Reading a nanobody interface with a DUF6916 domain

A glutamate stands out among the largely hydrophobic strand residues at this site on a bacterial DUF6916 domain-containing protein, the target of a nanobody binder. All structures and binding outcomes here are computer predictions, not measurements.

Target sequence: MLEKVEKAMFEPHLGELFQLGSDDAALLQVKLVEVNSLGSKPQENELREPFSLVFKDEQEESLPQGIYALNHEKLGQLDIFLVPIGPAREDGFLYEAVFA

Starting nanobody: EVQLVESGGGLVQPGGSLRLSCAASGFTSDNAVMSWVRQAPGKGLEWVSYIYLIVGYTNYADSVKGRFTISRDNSKNTLYLQMNSLRAEDTASYYCARYDFDSGGEDVWGQGTLVTVSS

Co-folded model of the target and the binder:
């Protein structure tokens, strides 16, 4: 698993499918649709740039906010804090994962 | 040790305003997200808003955007949810939650405060 997770690691994977799960069980398959900067932290040499990812689930089911396992074939598994931010323009639901 | 306590709920008429508070204690890191989540009677949880404390980034559910404002006080011990233009649909128990990125544990939840919007 990557020790440091950076915004740039996800940018090449826009449009790709990821799996969200609880521990080892997959709950949803989601598509990465946005990679966003959340600004800069006050202490430059301690922390990476905070960023968020927006994922779209094309099913109608929504997950509550919380910690989930994010899996990708090339990036491996990460624990993420995920927020269900609302329905997509068409069918589906959007989630935002925050990385500090 | 670590604790979140919500307050400020009550009965309010449609169109009214209410400010919820969430007092946080026992936390040592500002590298955290705090959020408001609500549960209407007989319904599931609905995320309302969050703030990433270190950078001040906020986001809101579409259903409350423009009406609700999440903020924190200068001491950084209290999170607020200012709720304006309240509707019957906002009736719910409101919970605050905190996730600390540095400790990496599970998020911490308060016990909730009831908001009833009714004539």

Numbering runs sequentially along each chain, not by an antibody scheme. Each step swaps binder residues in the reference, the best design so far.

1. Q: The binder's Ser35, in CDR1, hydrogen-bonds to target Gln65, and Asn59, in CDR2, to target Glu96. With tyrosine in place of Ser35 and proline in place of Asn59, is the variant predicted to be a poorer binder than the reference?

A: Yes, far poorer, with no reliable pose. Tyrosine may crowd the space and proline cannot donate a hydrogen bond, but either could be responsible.

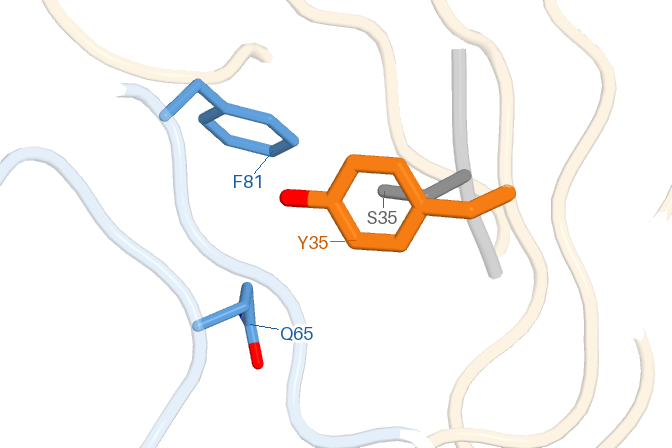
Tyrosine in place of Ser35 near Gln65 and Phe81, with the old side chain gray, the new one orange and target residues blue. Dashes in these pictures mark polar contacts in a single prediction; some don't hold up in repeat predictions, and the text doesn't count them.

2. Q: Tyr57, in CDR2, rests against target Leu38 and hydrogen-bonds to Glu96. Does tryptophan in place of Tyr57 improve predicted binding?

A: No, predicted binding declines sharply, and the complex is too uncertain to interpret. The larger double ring may not fit beside Leu38.

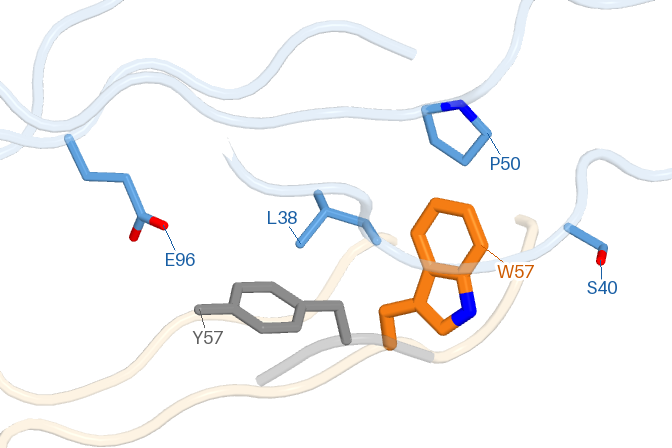
Tryptophan in place of Tyr57, with target Leu38, Ser40, Pro50 and Glu96.

3. Q: Proline goes in place of Tyr57, the neighbor of Leu38 and Glu96, and threonine in place of CDR3's Ala97, which grazes target Gln65. Is this a predicted gain or loss?

A: Seemingly a large loss, without a dependable pose. Proline removes the aromatic ring and constrains the backbone, though the bulkier threonine may also contribute.

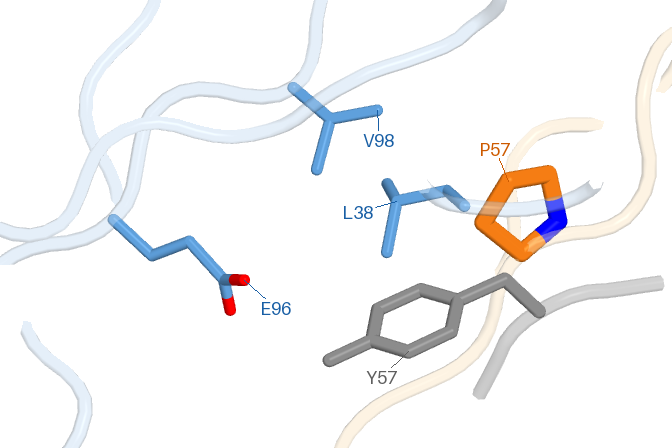
Proline in place of Tyr57, with target Leu38, Glu96 and Val98.

4. Q: Arginine goes in place of Ser35, Gln65's partner, and proline in place of CDR3's Asp107, which lightly brushes target Gln65, Gly66, Ile67 and Phe81. Does predicted recognition improve?

A: No, it worsens greatly, and the binder's placement is uncertain. Arginine may be too long for serine's space, or proline may distort CDR3.

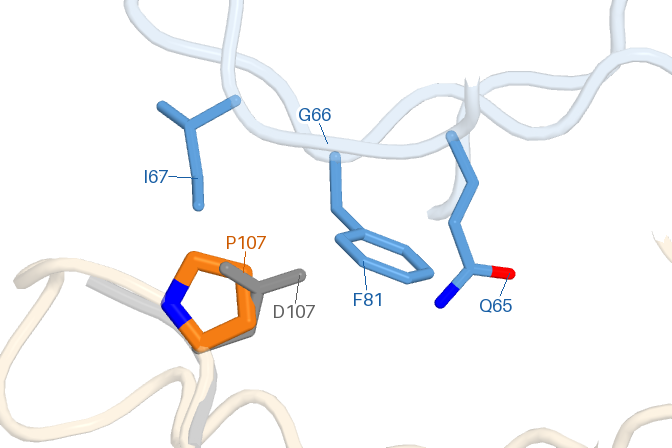
Proline in place of Asp107, laid onto the reference pose, with target Gln65, Gly66, Ile67 and Phe81.

5. Q: Tyr50, in CDR2, lies against target Val83 and Val98 and, like Asn59, hydrogen-bonds to Glu96. With arginine in place of both Tyr50 and Asn59, is the variant a poorer predicted binder?

A: Yes, much poorer, and no trustworthy complex emerges. Arginine can pair with glutamate, but that probably does not repay placing charge against the valines.

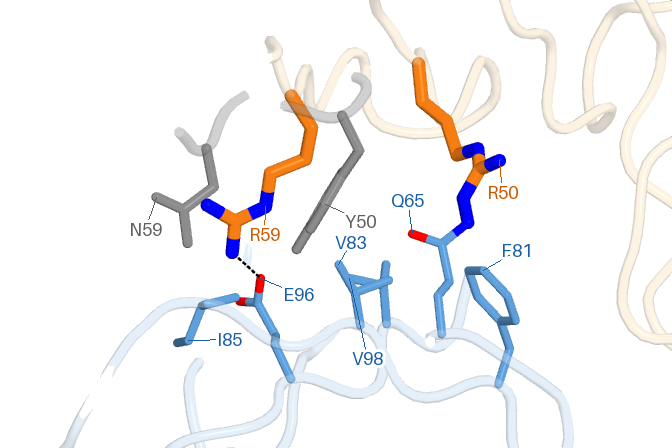
Arginines in place of Tyr50 and Asn59, with target Val83, Ile85, Glu96 and Val98.

6. Q: Asparagine goes in place of CDR2's Tyr52, which touches target Pro50 and Ala100, and arginine in place of Tyr57, beside Leu38 and Glu96. Has predicted binding improved?

A: No, it has fallen steeply, leaving no clear pose. Both swaps put polar groups against nonpolar surface, a plausible cost that cannot be divided between them.

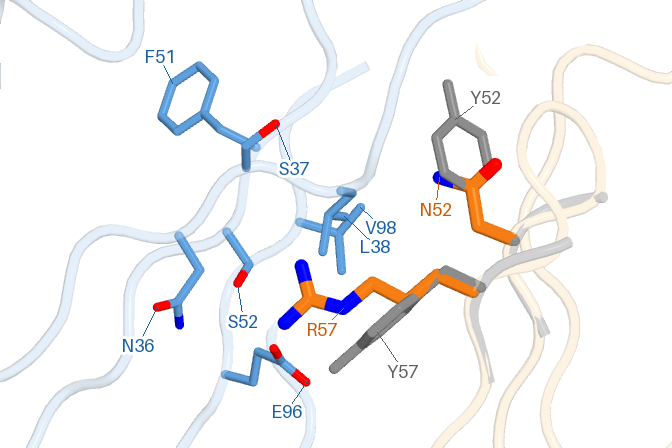
Asparagine in place of Tyr52 and arginine in place of Tyr57, laid onto the reference pose, with target Leu38, Glu96 and Val98.

7. Q: Valine goes in place of Tyr50 and lysine in place of Tyr57, replacing rings that cover Val83, Val98 and Leu38 and bond to Glu96. Is that a gain or a loss in predicted binding?

A: Apparently a heavy loss, with the docking unresolved. Valine is probably too short to fill the space, and lysine offers Leu38 no flat face.

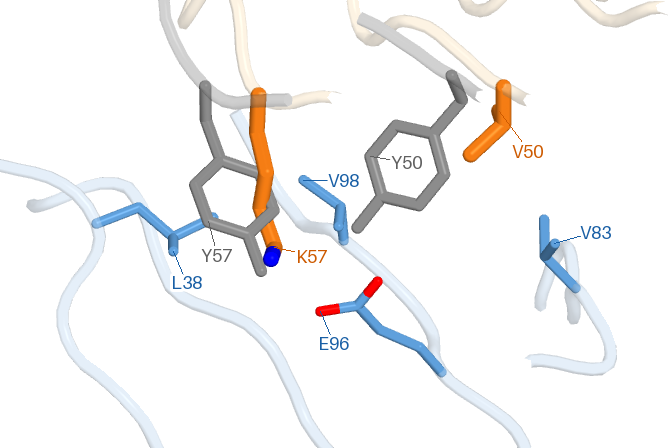
Valine in place of Tyr50 and lysine in place of Tyr57, with target Leu38, Val83, Glu96 and Val98.

8. Q: Tryptophan goes in place of Tyr50, on the valines and Glu96, and glutamate in place of Tyr52, on Pro50 and Ala100. Do these swaps confer better predicted recognition?

A: No, recognition is predicted to be far worse, and the pose is unreliable. Tryptophan may be oversized, or glutamate's charge unwelcome in a nonpolar spot.

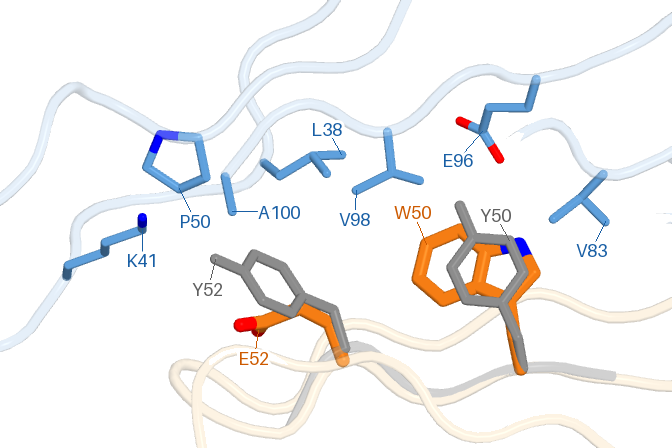
Tryptophan in place of Tyr50 and glutamate in place of Tyr52, laid onto the reference pose, with target Pro50, Val83, Glu96, Val98 and Ala100.

9. Q: Arginine goes in place of Tyr50, by Val83, Glu96 and Val98, and valine in place of CDR3's Tyr99, which leans on target Ile67 and Phe81. Is this variant expected to bind more poorly?

A: Yes, far more poorly, with no credible pose. Losing aromatic cover over both hydrophobic patches is a likely cause. The starting design remains the reference.

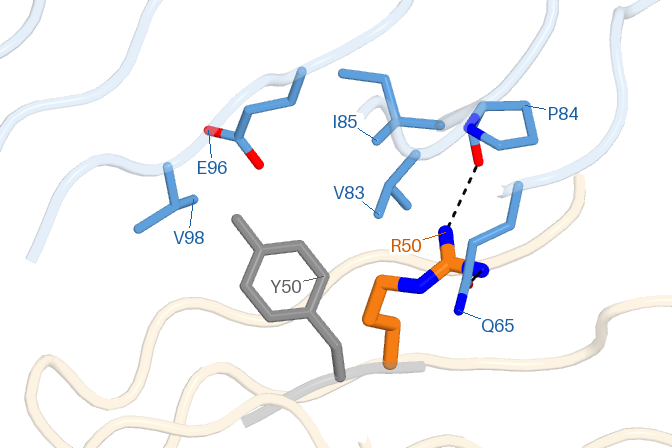
Arginine in place of Tyr50, with target Val83, Pro84, Ile85, Glu96 and Val98.

10. Q: Phenylalanine goes in place of Tyr57, which meets Leu38 and Glu96, and glutamate in place of Asp107, which only skims Gln65, Gly66, Ile67 and Phe81. Has predicted binding improved?

A: Yes, it has, and both swaps carry forward in a new reference. Phe57 stays against Leu38 without the Glu96 bond, Glu107 hydrogen-bonds to Gln65, and binder Phe101 gains contact with target Phe99. Glutamate's extra methylene plausibly supplies the reach, although neither swap can be credited alone.

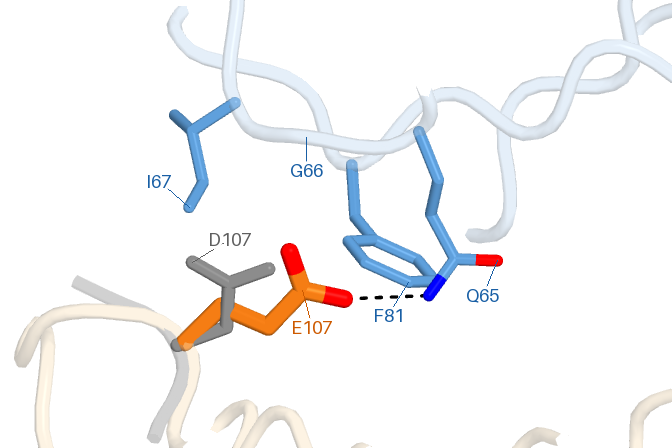
Glutamate in place of Asp107, with target Gln65, Gly66, Ile67 and Phe81.

11. Q: Tyr52 sits against target Pro50 and Ala100. Is leucine in place of Tyr52 a predicted gain or loss?

A: Seemingly a gain, so Leu52 joins the reference. It gives up Ala100, keeps Pro50 and reaches Leu38 and Val98, while binder Val55 now meets Pro50 too. A compact, branched side chain probably nests better among these nonpolar residues.

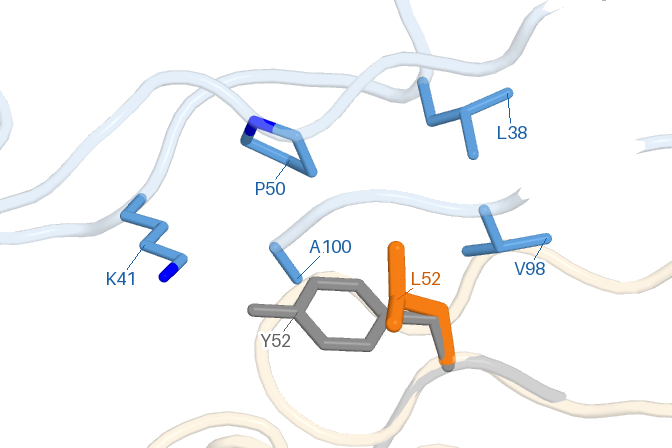
Leucine in place of Tyr52, with target Leu38, Pro50, Val98 and Ala100.

12. Q: Tyrosine goes in place of Leu52, which contacts Leu38, Pro50 and Val98, and aspartate in place of Glu107, which bonds to Gln65 and now lies against Phe81. Does predicted recognition improve?

A: No, it worsens greatly. Tyr52 returns to Pro50 and Ala100, Val55 loses Pro50, and Asp107 only grazes Gln65 and Phe81. Phe57 is still present, so it evidently cannot sustain the predicted gains by itself.

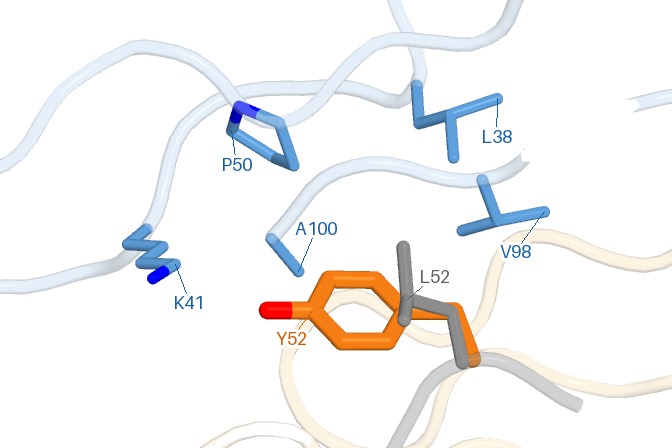
Tyrosine in place of Leu52, with target Leu38, Pro50, Val98 and Ala100.

13. Q: Phenylalanine goes in place of CDR2's Ile54, which touches target Lys41 and Pro42, and leucine in place of Phe57, on Leu38. Is the variant a poorer predicted binder?

A: Yes, far poorer. Phe54 keeps Lys41 but loses Pro42, Leu57 still meets Leu38, and Val55 parts from Pro50. CDR2 seems to fit the target's loops less snugly, through either swap or both.

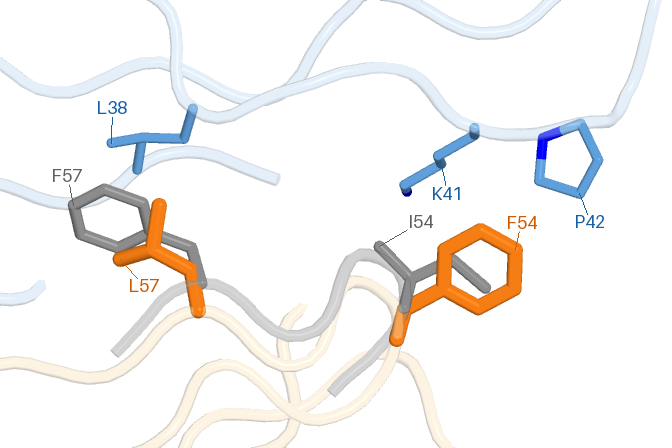
Phenylalanine in place of Ile54 and leucine in place of Phe57, with target Leu38, Lys41 and Pro42.

14. Q: Asn31, in CDR1, makes only glancing contact with target Lys41 and Ala100. Does tryptophan in place of Asn31 improve predicted binding?

A: No, predicted binding declines. Trp31 settles against target Arg48 and Ala100, so the contacts do not explain the drop.

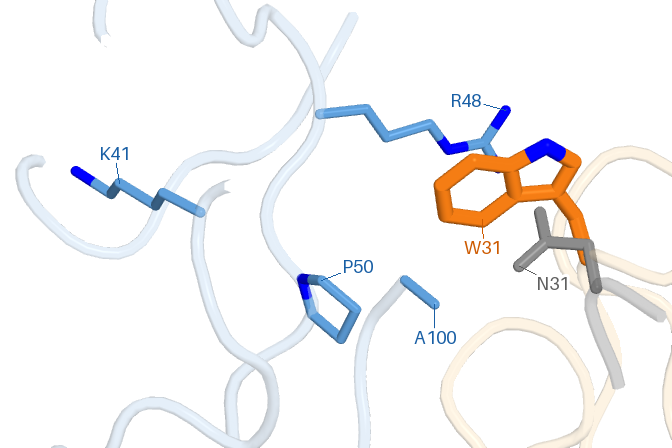
Tryptophan in place of Asn31, with target Lys41, Arg48, Pro50 and Ala100.

15. Q: Glu107 hydrogen-bonds to Gln65 and rests on Phe81. Is tyrosine in place of Glu107 a predicted gain or loss?

A: Seemingly a large loss. Tyr107 keeps both interactions, so contacts alone cannot account for it. Glutamate's charge or slimmer shape may matter.

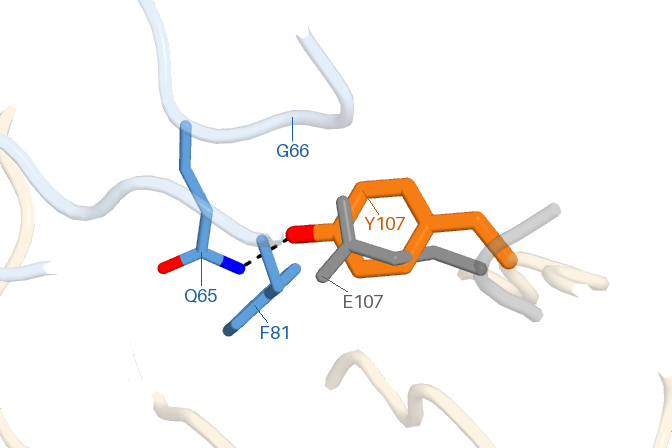
Tyrosine in place of Glu107, with target Gln65, Gly66 and Phe81.

16. Q: Tyr50 lies against Val83, Glu96 and Val98 and hydrogen-bonds to Glu96. Does arginine in place of Tyr50, on its own, improve predicted recognition?

A: No, it worsens severely, and no dependable pose remains. This swap alone is enough, suggesting that a possible salt bridge cannot replace a ring that covers the valines while bonding to Glu96.

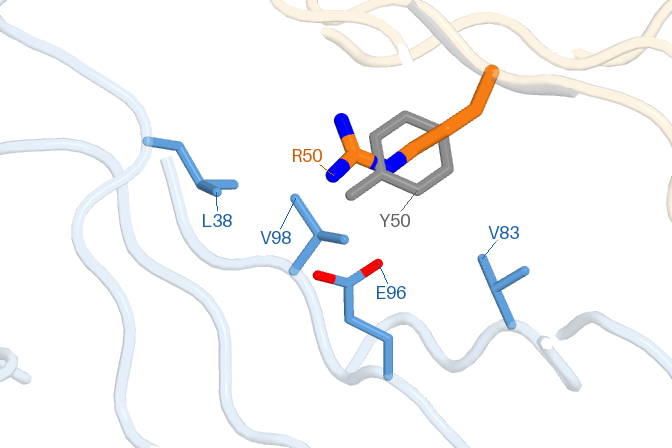
Arginine in place of Tyr50, laid onto the reference pose, with target Leu38, Val83, Glu96 and Val98.

The best design overall comes from step 11 and carries Leu52, Phe57 and Glu107. It is predicted to bind far better than the start, with a confidently modelled interface.

Final nanobody: EVQLVESGGGLVQPGGSLRLSCAASGFTSDNAVMSWVRQAPGKGLEWVSYILLIVGFTNYADSVKGRFTISRDNSKNTLYLQMNSLRAEDTASYYCARYDFDSGGEEVWGQGTLVTVSS

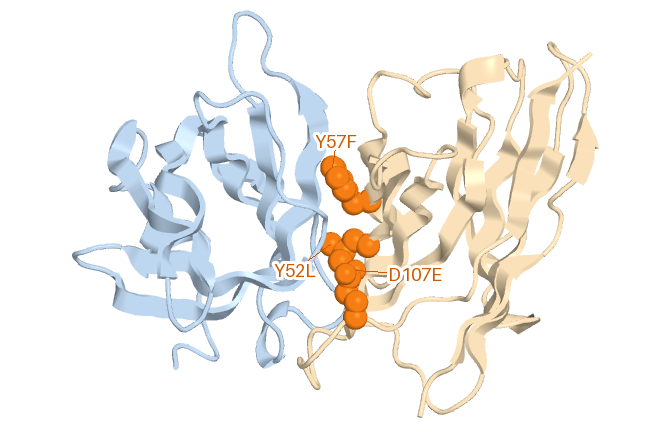
The final complex, with the target pale blue, the binder pale orange and side chains that differ from the start as orange spheres.

For this target, the predictions favor close-fitting hydrophobic cover with well-placed hydrogen bonds. On the strands, binder Tyr50 covers Val83 and Val98 and joins Asn59 in bonding to Glu96. Tyr99 covers Ile67 and Phe81, and Phe101 spans Val98 to Ala100. Framework Trp47, never varied, lies over Val83 to Ile85.

Toward the target's loops, the predictions favor a compact aliphatic residue at binder position 52, a single aromatic ring at 57 against Leu38, and branched Ile54 and Val55 by Lys41. Target Gln65 is best served by a small serine at 35 and a glutamate at 107.

They disfavor arginine at 50, tryptophan at 31 or 57, and tyrosine at 107. Prolines, bulk at 35 and polar residues at 52 also fare badly, though only in paired swaps, so those cautions are less certain.